# Designing a minibinder for SH3 domain-binding glutamic acid-rich-like protein

This site on SH3 domain-binding glutamic acid-rich-like protein mixes nonpolar side chains with charges and polar backbone groups. A binder has to cover the greasy surface while compensating every polar group that it strips of water.

Target: MPIIPATWKAEIIKKKQQDVLGFLEANKIGFEEKDIAANEENRKWMRENVPENSRPATGYPLPPQIFNESQYRGDYDAFFEARENNAVYAFLGLTAPPGSKEAEAQAKQQA

Starting binder, 72 residues: PSEEEERREKEEFIDEIVEVLVEELKKEGEVTEEDIEELREKMLELFPYKPPVKEEGGKPGIYILLLGNFNQ

Computed backbone of the complex, before any changes:
């Protein structure tokens, strides 16, 4: 009975969190971790600031959730898409480093 | 809040996440009590309670809301 073990759901959450943090560290992007399990204020903040359209049908958005200060940027799927499009700095609300592929793409992409 | 109460609050939140994951699993097949307990134990293993380290460094910027893994 090859059914994906239930424990893989937990491993996926950990892996997604590590993927986001690892990218930020590799690119020397400053960030702060906010533990939503141990801090009720972080849970309340997440519920108040994650848009309804970004929530799963089950009612609670799964970590990781990415913010720039108080502005919601997205979840793992949004982060992954931004990385695929060389638009991670824009996704984070940051200016891409000069000379990077993303900075050149941003300079050519006018609204 | 005592360390014991903080540990309890973390475990309760983990149970909420487990409920979300169980509902997803039920859409794909039958979920046993053993499956739920294994998932819960795995969540606690991956995200163990640790006394909080003060993280307010005064560094505005990117915040990652996540399940605690303070020492990667």
């Amino acid at each position: 009975m090859p059914i994906i073990p239930a424990t893989w759901k937990a491993e996926i959450i950990k892996k997604k969190q590590q993927d986001v943090l690892g990218f930020l560290e590799a690119n020397k992007i400053g960030f702060e971790e906010k533990d939503i399990a141990a801090n009720e204020e972080n849970r309340k903040w997440m519920r108040e600031n994650v848009p309804e359209n970004s929530r799963p049908a089950t009612g609670y958005p799964l970590p990781p959730q990415i913010f720039n200060e108080s502005q919601y940027r997205g979840d793992y799927d949004a982060f992954f898409e931004a990385r695929e499009n060389n638009a991670v700095y824009a996704f984070l609300g940051l200016t891409a480093p000069p000379g990077s592929k993303e900075a050149e793409a941003q300079a050519k992409q006018q609204a | 809040p005592s360390e014991e109460e903080e540990r309890r609050e973390k475990e309760e939140f983990i149970d909420e996440i487990v409920e979300v994951l169980v509902e997803e699993l039920k859409k794909e097949g039958e979920v046993t009590e053993e499956d739920i307990e294994e998932l819960r134990e795995k969540m606690l293993e991956l995200f163990p309670y640790k006394p909080p380290v003060k993280e307010e460094g005064g560094k505005p910027g990117i915040y990652i809301l996540l399940l605690g893994n303070f020492n990667q």

Nothing was assayed; all structures and binding outcomes were computed. Each trial edited the best design so far, called the reference, and was compared with it. Residues belong to the binder unless labelled as the target's.

## Trial 1: V20G, M43L, L46A

Applied together, V20G, M43L and L46A were predicted to be detrimental to binding. In the first helix, G20 lost target L62. In the second, A46 gave up target A10 and E11 and only grazed target K14, while L43 still met target A10. Lost nonpolar packing was the likely cost.

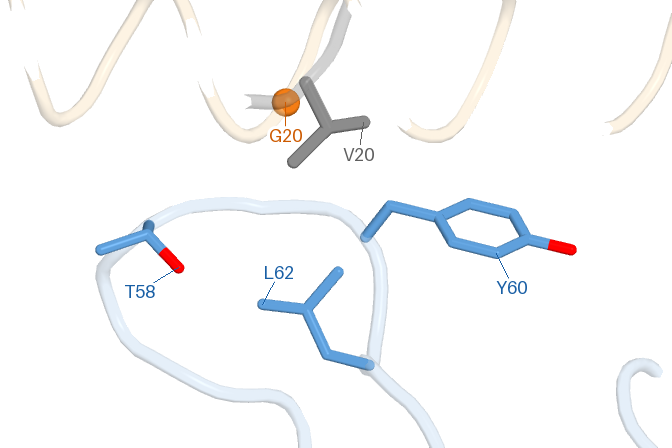
V20G beside target T58, Y60 and L62, with the old side chain gray, the new one orange and target residues blue. In every panel, a dashed line is a polar contact in that particular model; some don't hold up in repeat predictions, and the text doesn't count them.

## Trial 2: E16K

The E16K variant was expected to bind more strongly, and it became the reference. Neither side chain at this first-helix position touched the target consistently, so direct contacts did not explain the gain. Elsewhere, V20 reached target Y60 and E28 reached target I3.

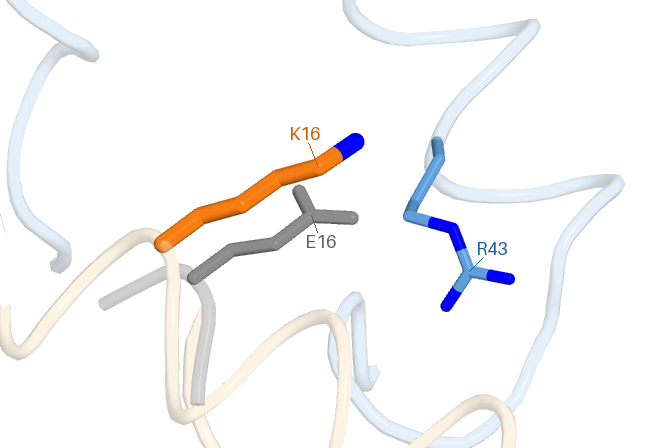
E16K shown with target R43.

## Trial 3: L67F

For L67F, predicted binding was lower. This loop residue, just past the binder's strand, kept its backbone hydrogen bond to target Q17 and added target I13 and I36 to its packing. However, F13 lost target A37, suggesting that the larger ring crowded its neighbours.

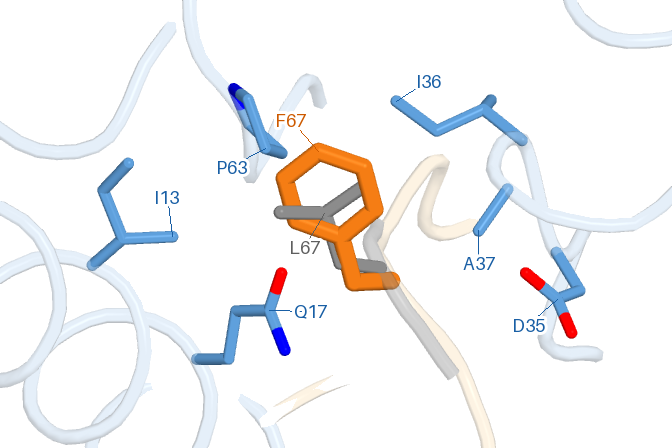
L67F among target I13, Q17, I36, A37 and P63.

## Trial 4: F13W, V20I, L67R

Combining F13W, V20I and L67R was predicted to be highly detrimental. In the first helix, W13 lost target I36, R43 and Y60, and I20 only brushed target Y60. R67 traded leucine's contacts for a salt bridge with target E32. The binder shifted on the target, perhaps because its original position could not accommodate the added bulk and charge.

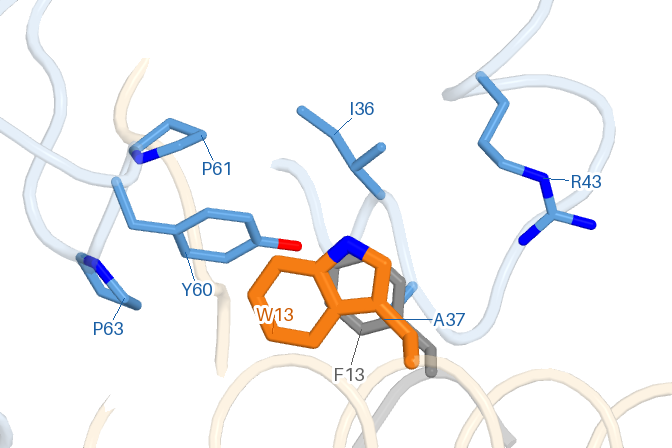
F13W with target I36, A37, R43, Y60 and P63.

## Trial 5: P60Y, G61P, L65Y

The P60Y, G61P and L65Y variant was predicted to bind more tightly, and all three edits were carried forward. In the loop before the strand, Y60 gained packing against target G30, F31 and E32, plus a backbone hydrogen bond to the last. P61 kept the backbone bond to target E69, added packing there and may have stiffened the loop. On the strand, Y65 retained leucine's contacts and reached target N42. No single edit could be credited.

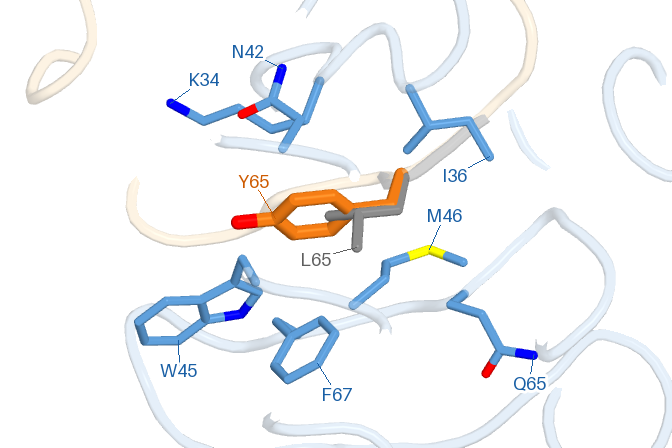
L65Y among target K34, I36, N42, W45, M46 and F67.

## Trial 6: L39I, E55V, G68R

For L39I, E55V and G68R, computed binding was much lower. In the second helix, I39 kept target A6 but lost target A10. Loop residue V55 could form neither glutamate's salt bridge with target K34 nor its hydrogen bond to target N42. A new salt bridge from R68 to target E33 apparently could not compensate.

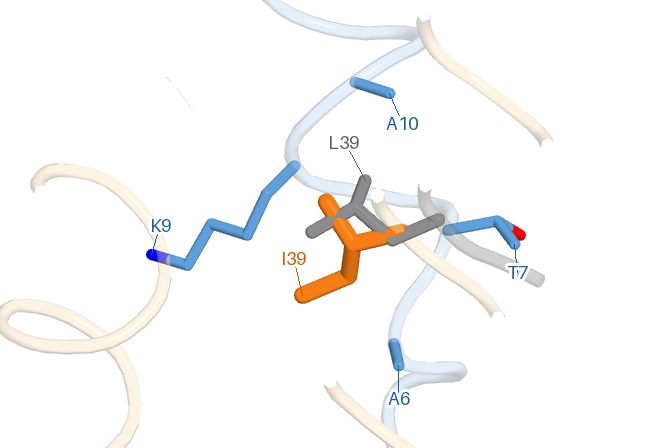
L39I beside target A6, T7, K9 and A10.

## Trial 7: E24D, K42S, L66N

Together, E24D, K42S and L66N were predicted to weaken binding. The shorter helix residues D24 and S42 lost salt bridges with target K9 and E11, respectively. N66 preserved the strand's backbone pairing and hydrogen-bonded to target E33, but lost target L21. Both charge reach and nonpolar cover may have mattered.

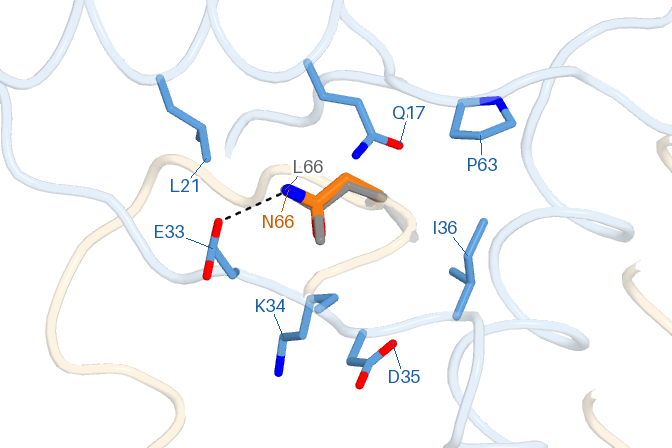
L66N with target Q17, L21, E33, K34 and I36.

## Trial 8: K10H, K16E, G29Q

The K10H, K16E and G29Q variant was computed to bind more strongly, and it became the reference. Loop residue Q29 packed against target I4 and hydrogen-bonded to its backbone, where glycine had made no lasting contact. The restored E16 paired with target R47 and touched target Y60, while H10 loosened from target A37. Since E16K alone had been favored earlier, the reversal was not necessarily the source of this gain.

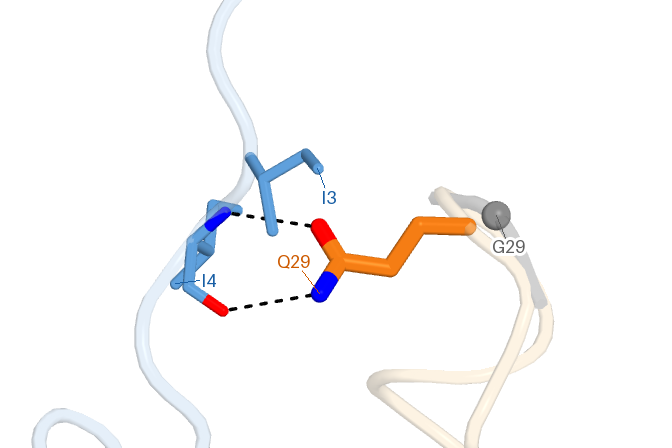
G29Q beside target I3 and I4.

## Trial 9: F13Q, E28P, L46I

For F13Q, E28P and L46I, modelled binding fell sharply. Q13 hydrogen-bonded to target R43 but lost the ring's packing against target I36 and Y60. P28 gave up only a faint contact, though proline may have disturbed the end of the first helix. I46 kept leucine's partners, making the other edits likelier causes.

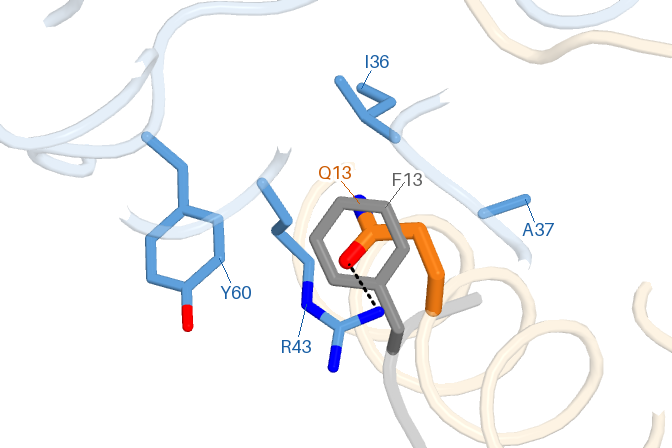
F13Q with target I36, A37, R43 and Y60.

## Trial 10: Y63P

On its own, Y63P was predicted to be severely detrimental. Y63 had lain against target K34, E32 and E69 and paired its backbone with target F67. P63 met only target A37 as the binder moved. Proline lacks an amide hydrogen and fits strands poorly, so it probably broke the pairing as well as removing the ring.

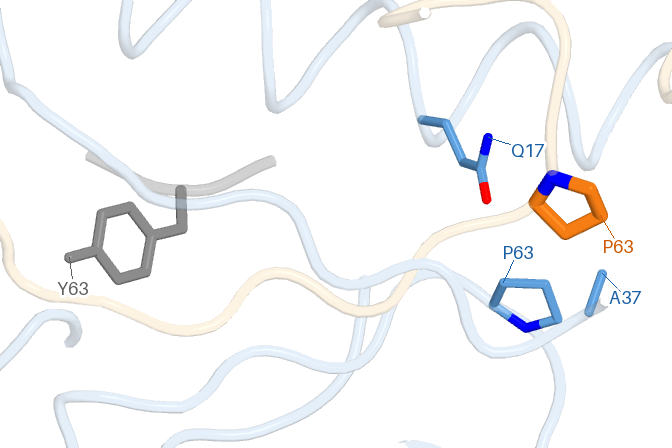
Y63P with target Q17, A37 and P63, the old binder laid onto the new pose.

## Trial 11: E24L, L39N, F47H

The E24L, L39N and F47H variant was expected to bind far less strongly. L24 forfeited the salt bridge with target K9. N39 only skimmed the target helix that leucine had packed against, and loop residue H47 lost target I13 and K14. The chemistry seemed mismatched both ways, with a paired charge made nonpolar and packing residues made polar.

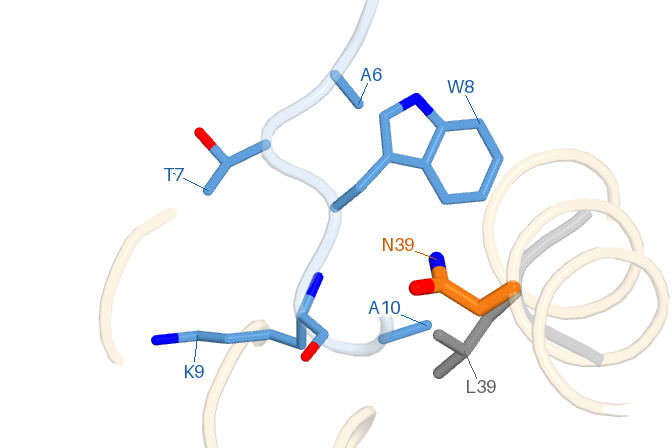
L39N near target A6, W8, K9 and A10.

## Trial 12: K50P, Y60N, I62V

For K50P, Y60N and I62V, expected binding was lower. Loop residue P50 lost the salt bridge with target D35, N60 retained only target G30, and strand residue V62 no longer reached target N68. Each smaller side chain shed contacts, so the cost may have been shared.

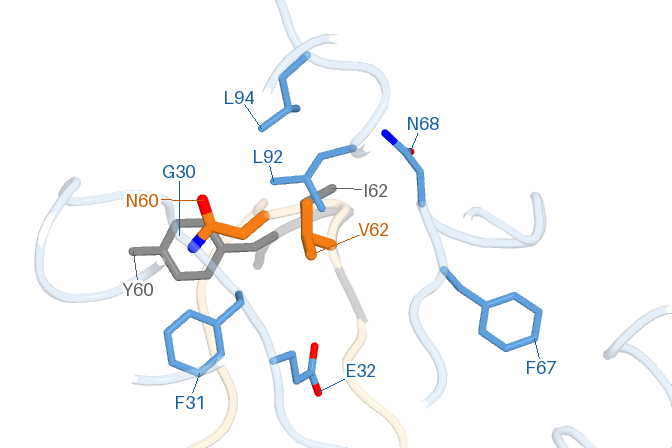
I62V and Y60N with target G30, F31, E32, N68, L92 and L94.

## Trial 13: V20A

Applied alone, V20A was predicted to impair binding. Valine had touched target P56, G59, Y60 and L62, whereas alanine reached only target Y60. Alanine generally suits helices better, but filling the space against this target loop appeared to matter more.

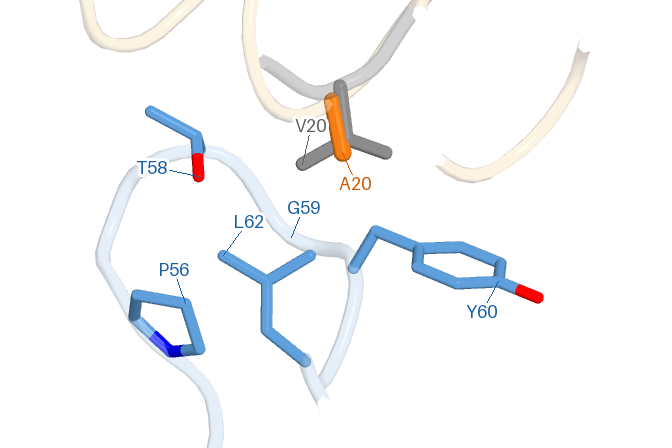
V20A beside target P56, G59, Y60 and L62.

## Trial 14: V20E, L46I, P61K

The V20E, L46I and P61K variant was predicted to bind less strongly. E20 gained a hydrogen bond to target T58 but lost target G59 and Y60, while I46 and K61 kept their predecessors' partners. Partly burying a carboxylate may have cost more than the bond returned, although losing proline's rigidity could also have contributed.

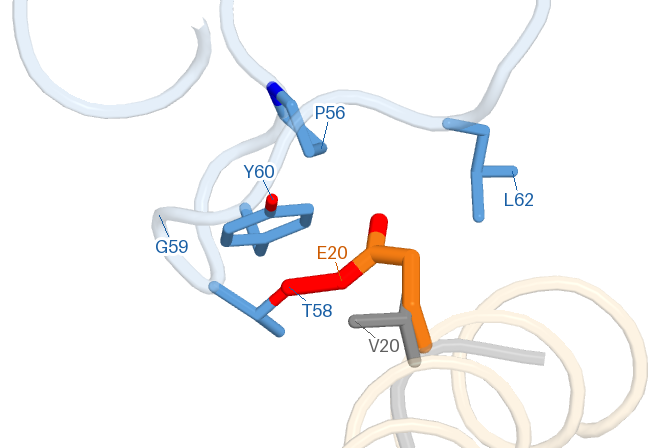
V20E with target P56, T58, G59, Y60 and L62.

## Trial 15: Y60P, I64L, Y65F

For Y60P, I64L and Y65F, predicted binding was much lower. L64 kept its backbone pairing but lost target L24, F31 and I66, suggesting that isoleucine's branching fitted this hydrophobic cluster better. P60 lost the backbone hydrogen bond to target E32. F65 kept tyrosine's contacts, though elsewhere K50 and E55 lost their salt bridges.

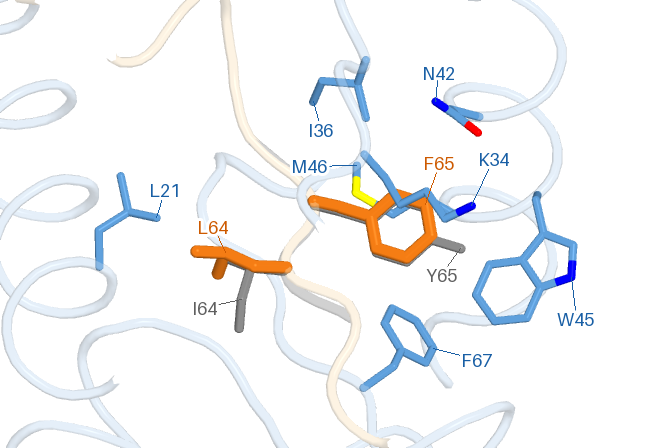
Y65F and I64L among target L21, K34, I36, N42, W45 and F67.

## Trial 16: E16R, V20S, N71L

Together, E16R, V20S and N71L were predicted to be detrimental. R16 lost the salt bridge with target R47, and L71, near the chain's end, merely grazed target K14. S20 hydrogen-bonded to the backbone of target T58 and Y60 but packed less widely than valine, again suggesting a preference for nonpolar bulk.

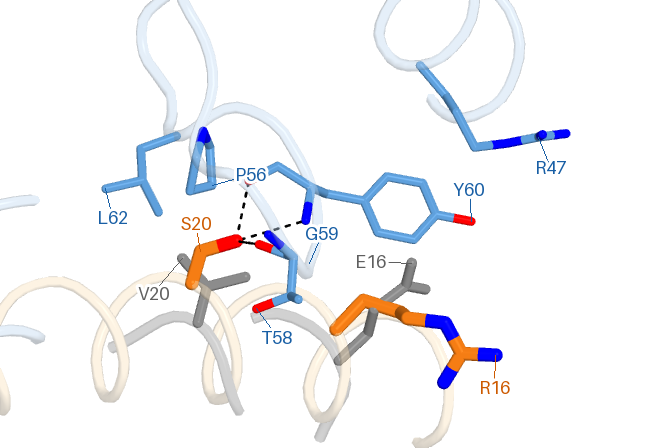
V20S and E16R with target R47, P56, T58, Y60 and L62.

## The final design

The best design came from trial 8 and was predicted to bind far better than the start. It carried K10H, G29Q, P60Y, G61P and L65Y, with position 16 back at glutamate.

Final binder: PSEEEERREHEEFIDEIVEVLVEELKKEQEVTEEDIEELREKMLELFPYKPPVKEEGGKYPIYIYLLGNFNQ

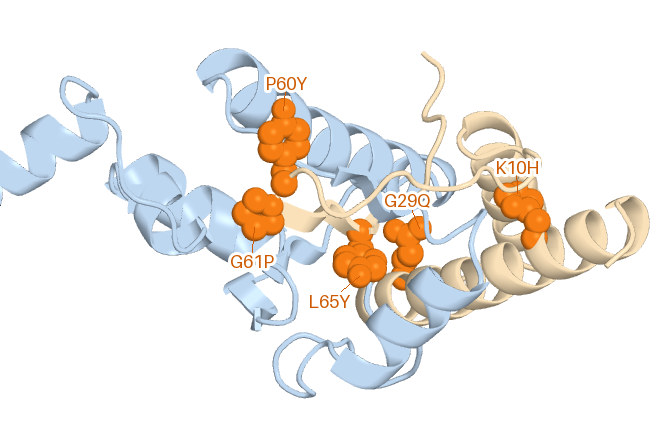
The final complex, with the target pale blue, the binder pale orange and side chains that differ from the start as orange spheres.

## What this target wants from a binder

The predictions favored a strand at positions 62 to 66 that paired its backbone with target E32, K34, I36, Q65 and F67. They preferred hydrophobic I62, I64 and L66 alternating with aromatic Y63 and Y65, flanked by Y60, P61 and a leucine at 67.

On and near the helices, they favored phenylalanine at 13, valine at 20, and nonpolar L39, L46 and F47 against the target's first helix. Around this packing, the preferred design paired E24, K42, K50 and E55 with target K9, E11, D35 and K34, respectively, and set Q29 against target I4. The best charge at 16 remained unsettled.

The predictions disfavored proline within the strand, a smaller side chain at 20 and phenylalanine at 67, each shown by a single edit. Grouped edits argued less directly against making packing residues polar, shortening salt-bridge partners, or assuming that leucine and isoleucine are interchangeable.